Engineer: How does a small protein cover a site that combines greasy side chains, charged groups and a strand edge with backbone hydrogen bonds to satisfy? The target is a putative glycosyl transferase from Enterobacteriaceae, possibly just one domain of it.

Target sequence: MKILVYGINYSPELTGIGKYTGEMVEWMARQGHEVRVITAPPYYPEWQVGVNYSSWRYRREEGDATVWRCPLYVPKQPSTLKRLMHLGSFALSSFFPLMAQRRWKPDRIIGVVPTLFCTPGCAC

Starting minibinder: EEPRYLLYFLYRRIGDYRIFEFRLYRRNDDGEYELIMMLLVYERPSRDYSAIEDILRWLFRSAGGSEEEFRRFLRYLLRQAA

Analyst: The structures and binding effects here are computational predictions, not experimental measurements. At the start, the binder's third strand pairs with the target's backbone at Ile109, Gly111 and Val113, while its first helix lies against the target helix bearing Met24, Trp27 and Met28. Each variant is compared with its parent, the best design so far.

Engineer: Could Tyr17Leu with Trp58Phe weaken the interaction with the target?

Analyst: Unlikely; the pair is predicted to strengthen it, and both are carried forward. On the binder's second strand, Leu17 reaches target Ala123, where tyrosine has no steady contact. In the first helix, Phe58 keeps tryptophan's contacts with target Glu23, Met24 and Trp27 but gives up Tyr20. Binder Ala51 also slips off target Met1. The smaller ring may fit the helix surface better, though neither mutation can take the credit alone.

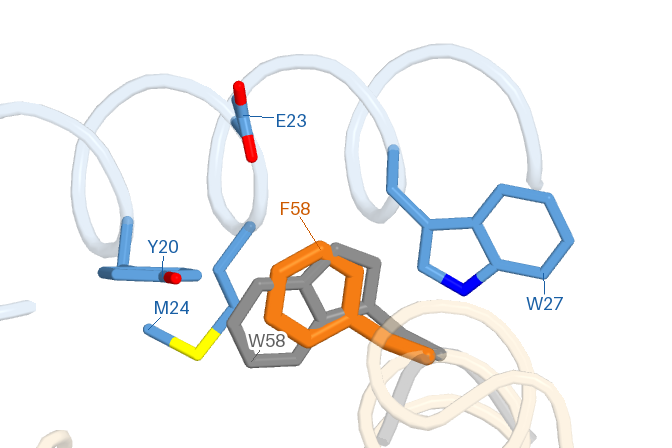
Trp58Phe, with the old side chain gray, the new one orange, and target Tyr20, Glu23, Met24 and Trp27 blue. In every panel, a dashed line is a polar contact in that particular model; only those that persist from model to model count as bonds in the text.

Engineer: Would Leu39Ala, Tyr42Phe and Ser50Asp tighten or loosen the grip?

Analyst: Loosen it greatly, by prediction, with no reliable bound arrangement. On the parent's third strand, Leu39 rests against target Met24, Ile110 and Val112, while Tyr42 pairs with Ile109 and touches Thr119. Ser50, in the first helix, only grazes target Met1 and His33. Losing leucine's hydrophobic bulk is a plausible cause, but it is not isolated.

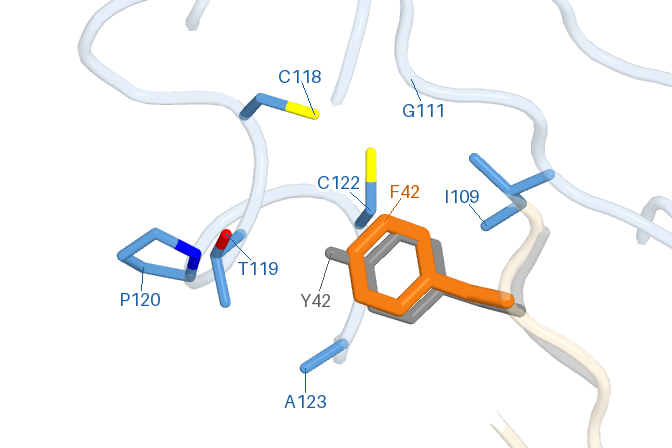
Tyr42Phe among target residues including Ile109, Thr119 and Pro120.

Engineer: What would you expect from Met37Phe?

Analyst: Expect stronger binding, probably. On the binder's third strand, methionine meets target Tyr20, Thr21 and Met24. Phenylalanine keeps these and adds Ile17 and Val112, suggesting that its broad, rigid ring fills a hydrophobic space between the target's helix and strand. This variant becomes the parent.

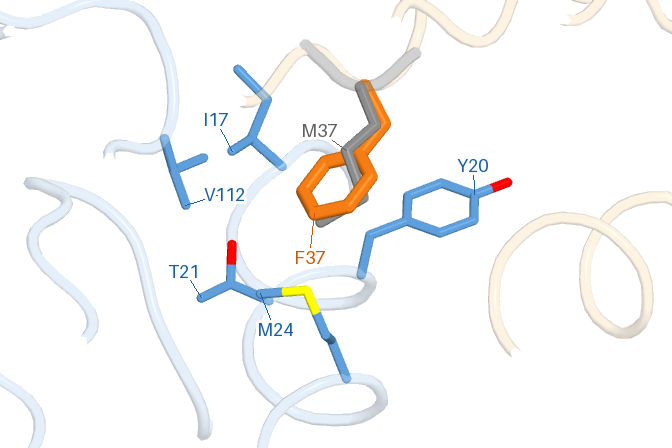
Met37Phe with target Ile17, Tyr20, Thr21, Met24 and Val112.

Engineer: What happens to affinity when Asp29Glu is introduced?

Analyst: Predicted affinity holds steady. This binder loop position makes no lasting target contact with either side chain, and the charge is preserved. The parent keeps Asp29.

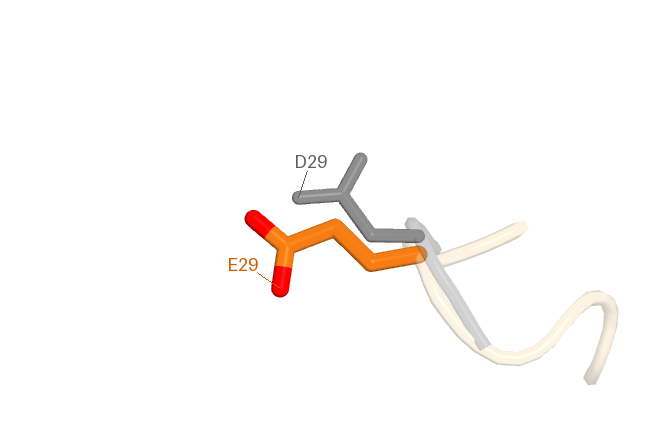
Asp29Glu, with no target residue near enough to draw.

Engineer: Should the Ala51Val variant be considered a downgrade from the parent?

Analyst: No, a predicted upgrade, and it is kept. In this parent, the first helix's Ala51 touches only target Met1. Valine also reaches Ile3 and Arg108. Its branched side chain probably fills spare room there, and arginine's hydrocarbon stem can offer a packing surface despite its charged tip.

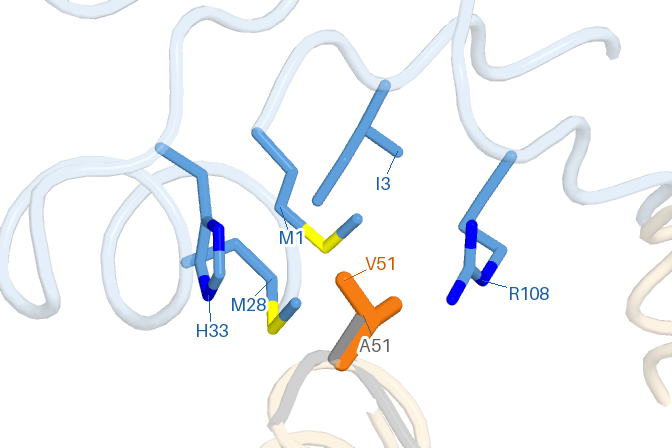
Ala51Val with target Met1, Ile3, Met28, His33 and Arg108.

Engineer: Does Val41Gln with Glu43Asp leave binding unchanged?

Analyst: No, computed binding drops sharply, and the binder's placement becomes uncertain. On the parent's third strand, Val41 sits against target Ile110, and Glu43 forms a salt bridge with target Arg108. Glutamine brings a polar amide to a greasy contact, while aspartate shortens the acid's reach. Either or both could be responsible.

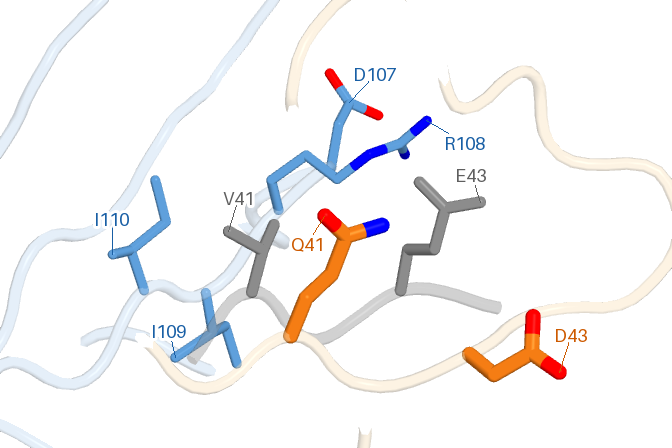
Val41Gln and Glu43Asp with target Asp107, Arg108, Ile109 and Ile110.

Engineer: Could Phe20His weaken the interaction?

Analyst: Yes, it is predicted to weaken it severely, leaving no convincing complex. Binder Phe20, on the second strand, has no steady target contact, so the interface does not explain this. A more polar ring might disturb the binder's own fold.

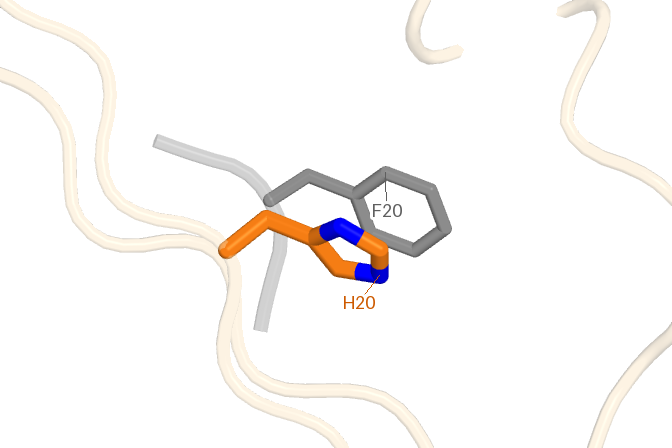
Phe20His, with no target residue within drawing range.

Engineer: Would Leu17Phe, Val41Ala and Asp48Asn tighten or loosen the grip?

Analyst: Loosen it a great deal, the prediction says, with no dependable pose. In the parent, Leu17 now touches target Pro120, Val41 meets Ile110, and the loop residue Asp48 lies against Met1 and shares a backbone hydrogen bond with Arg108. The variant adds bulk, trims a hydrophobic contact and removes a charge at once, so the cause is unresolved.

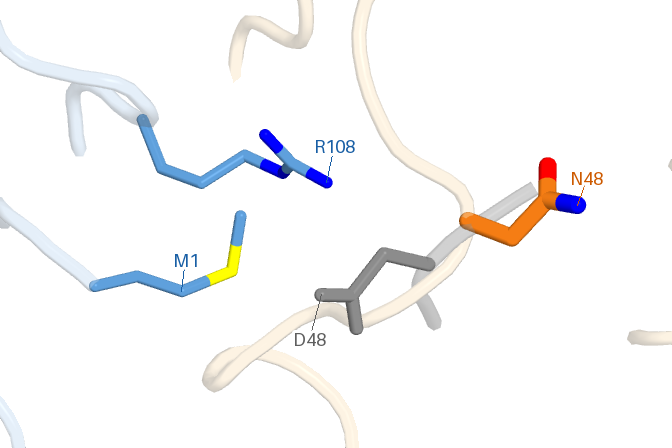
Asp48Asn near target Met1 and Arg108, with the variant laid onto the earlier design's pose.

Engineer: What would you expect from Tyr5Arg, Ile19Val and Phe58Trp together?

Analyst: Expect weaker binding, likely. On the binder's first strand, Arg5 loses tyrosine's faint touch on target Tyr20, while position 19 on the second strand stays out of steady contact. Trp58 regains target Tyr20 and keeps Glu23, Met24 and Trp27, so wider contact need not mean a better design. This fits a preference for Phe58, but the accompanying mutations prevent a firm conclusion.

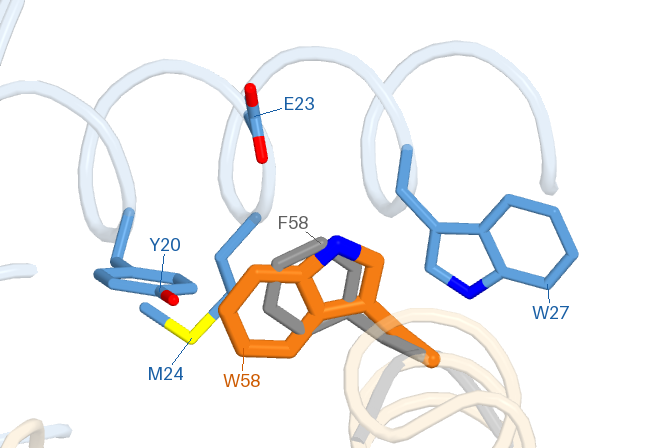
Phe58Trp with target Tyr20, Glu23, Met24 and Trp27.

Engineer: What happens to affinity with Leu24Tyr, Glu43Lys and Asp54Glu?

Analyst: Modelled affinity falls steeply. Tyr24, on the binder's second strand, makes fuller contact with target Tyr20, but Lys43 replaces the salt bridge with a positive charge beside target Arg108. In the first helix, Glu54 retains hydrogen bonds to target Trp27 and His33 but leaves Met28. Binder Ile55 also loses Met28, and Tyr42 loses target Thr119. Repulsion and poorer packing may both contribute.

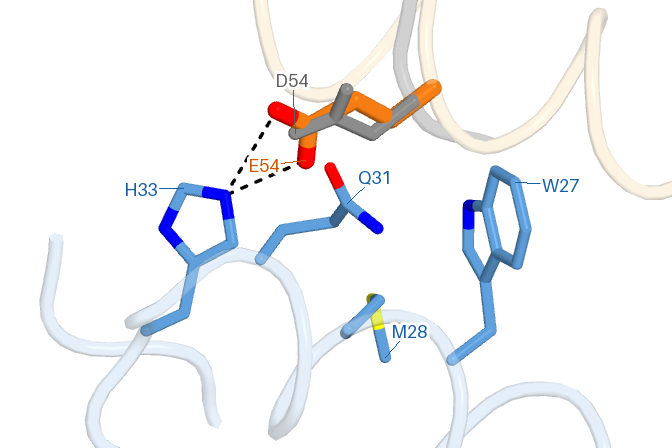
Asp54Glu with target Trp27, Met28, Gln31 and His33.

Engineer: Is the variant with Phe37Val and Phe58Met a downgrade?

Analyst: Yes, a large predicted downgrade, with no trustworthy docking. It removes the ring spanning target Ile17, Tyr20, Thr21, Met24 and Val112, along with the ring against Glu23, Met24 and Trp27. Short valine and flexible methionine probably cover this surface poorly, though their effects cannot be separated.

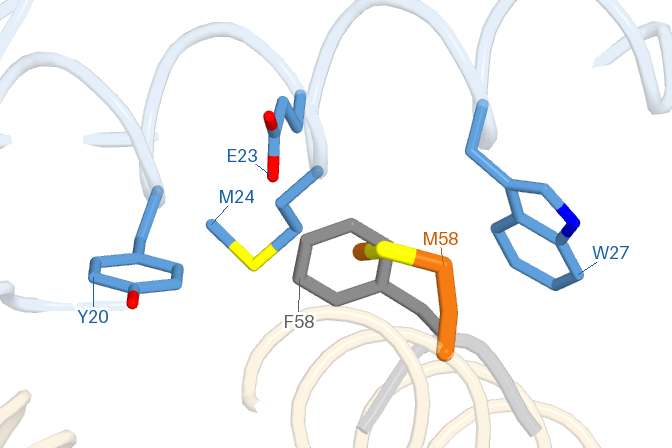
Phe58Met with target Tyr20, Glu23, Met24 and Trp27.

Engineer: Does Asp48Gln leave binding unchanged?

Analyst: No, predicted binding goes far down, and no clear pose emerges. Binder Asp48 contacts target Met1 and has the backbone hydrogen bond with Arg108. Its short, charged side chain may shape the loop or complement the arginine. The earlier Asp48Asn variant fits that reading, but here the mutation stands alone.

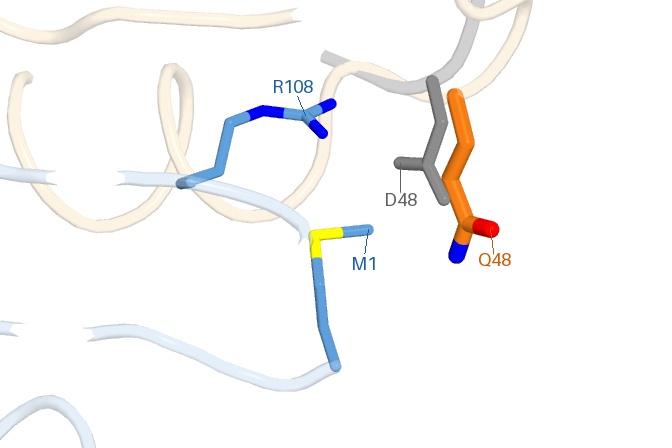
Asp48Gln beside target Met1 and Arg108.

Engineer: Could Arg61Asp weaken the interaction?

Analyst: Unlikely; it is expected to stay similar. Aspartate gives up this first-helix position's contact with target Trp27, while binder Phe58 picks up target Tyr20. The arginine contact seems dispensable or compensated for, but with no clear gain the parent stays.

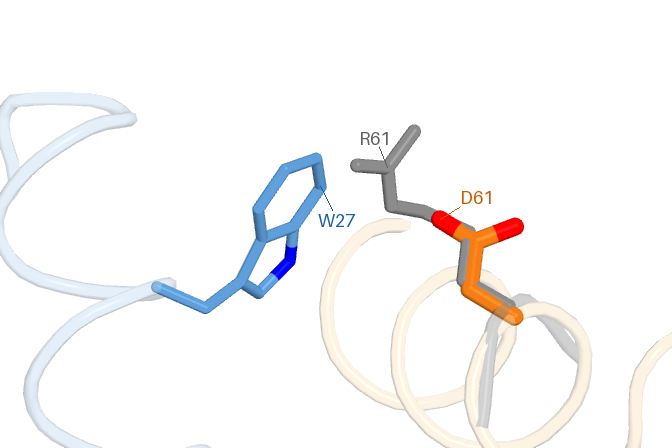
Arg61Asp beside target Trp27.

Engineer: Would Asp54Tyr tighten or loosen the grip?

Analyst: Loosen it drastically, in the prediction. Binder Asp54 has hydrogen bonds with target Trp27 and His33 and nestles against Met28 and Gln31. Tyrosine merely leans on Trp27. Elsewhere, binder Ile36, Phe37 and Ile55 lose target Tyr20, Met24 and Met28 respectively, although Leu39 gains Val112 and Phe58 gains Tyr20. The bulky ring appears to break a polar anchor and shift the interface.

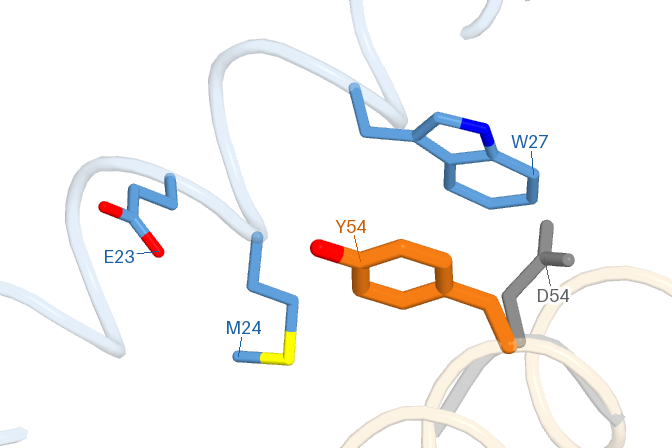
Asp54Tyr with target Glu23, Met24 and Trp27, the old binder laid onto the new pose.

Engineer: What would you expect if Arg61Gln were applied?

Analyst: Expect roughly unchanged binding. Glutamine lies against target Trp27 as arginine does. Together with the aspartate variant, this suggests that charge matters little here. Arg61 remains in the parent.

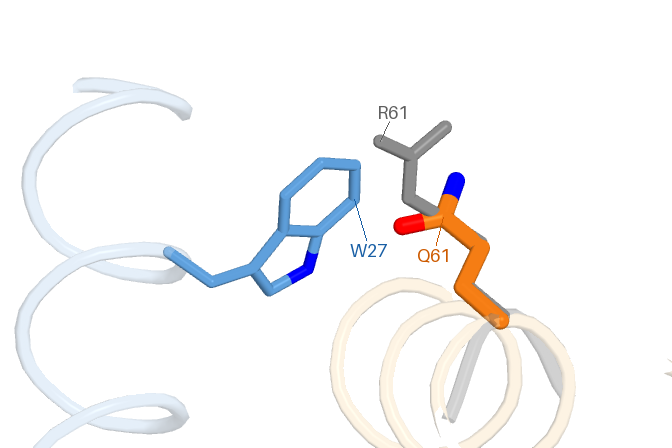
Arg61Gln beside target Trp27.

Engineer: What happens to affinity when Ile55Val, Gly65Tyr and Leu77Ile are introduced?

Analyst: Predicted affinity rises, and all three are carried forward. In the binder's first helix, Val55 keeps target Met28 but lets go of Ile110. Position 65 in a loop and position 77 in the second helix lack steady target contacts before and after. Meanwhile, binder Leu39, Tyr42 and Phe58 gain target Val112, Gly121 and Tyr20 respectively. The binder may settle more snugly, but which mutation allows that is unknown.

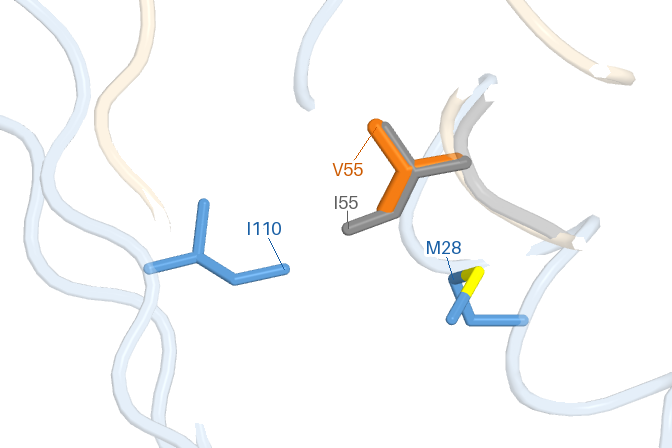
Ile55Val with target Met28 and Ile110.

Engineer: Should Ile36Tyr be considered a downgrade from that parent?

Analyst: Yes, a major predicted downgrade. Either side chain at this third-strand position touches target Tyr20. Binder Ser62 gains packing and a hydrogen bond with that same residue, while Tyr42 loses target Gly121. These changes do not readily explain so large a drop. Isoleucine's branching near the backbone may support the strand better.

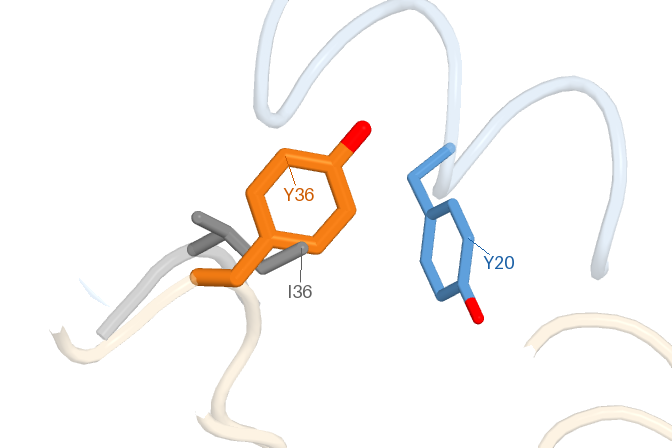
Ile36Tyr beside target Tyr20.

Engineer: Which design comes out best overall?

Analyst: The one carrying Tyr17Leu, Met37Phe, Ala51Val, Ile55Val, Trp58Phe, Gly65Tyr and Leu77Ile. It is predicted to bind far better than the start, with a confidently modelled interface.

Its sequence: EEPRYLLYFLYRRIGDLRIFEFRLYRRNDDGEYELIFMLLVYERPSRDYSVIEDVLRFLFRSAGYSEEEFRRFLRYILRQAA

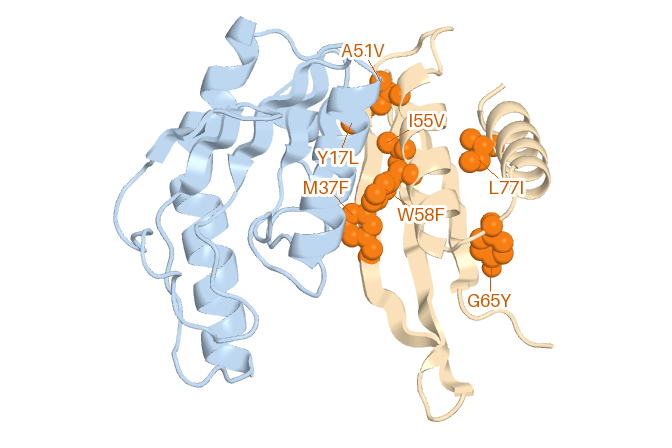
The whole final complex, target pale blue and binder pale orange, with side chains that differ from the start as orange spheres.

Engineer: So what does this target want from a binder?

Analyst: The predictions favor a strand whose backbone at binder positions 38, 40 and 42 pairs with target Val113, Gly111 and Ile109, supported by well-fitted hydrophobic side chains. The clearest cases are phenylalanine at 37, between the target's helix and strand, and valine at 51, beside target Met1 and Ile3. Leu39, Val41, Val55 and Phe58 fit the same picture, though their evidence comes from combined mutations.

Around that core, they favor short acids at binder 48, near target Arg108, and 54, near His33, and probably glutamate at 43 for its salt bridge to Arg108. Binder positions 29 and 61 tolerate the substitutions tried. The predictions argue against tyrosine at 36 or 54, glutamine at 48, and histidine at 20 despite its lack of steady target contact. Less certainly, they discourage shrinking the side chains at 37, 39 and 41, or placing a positive charge beside target Arg108.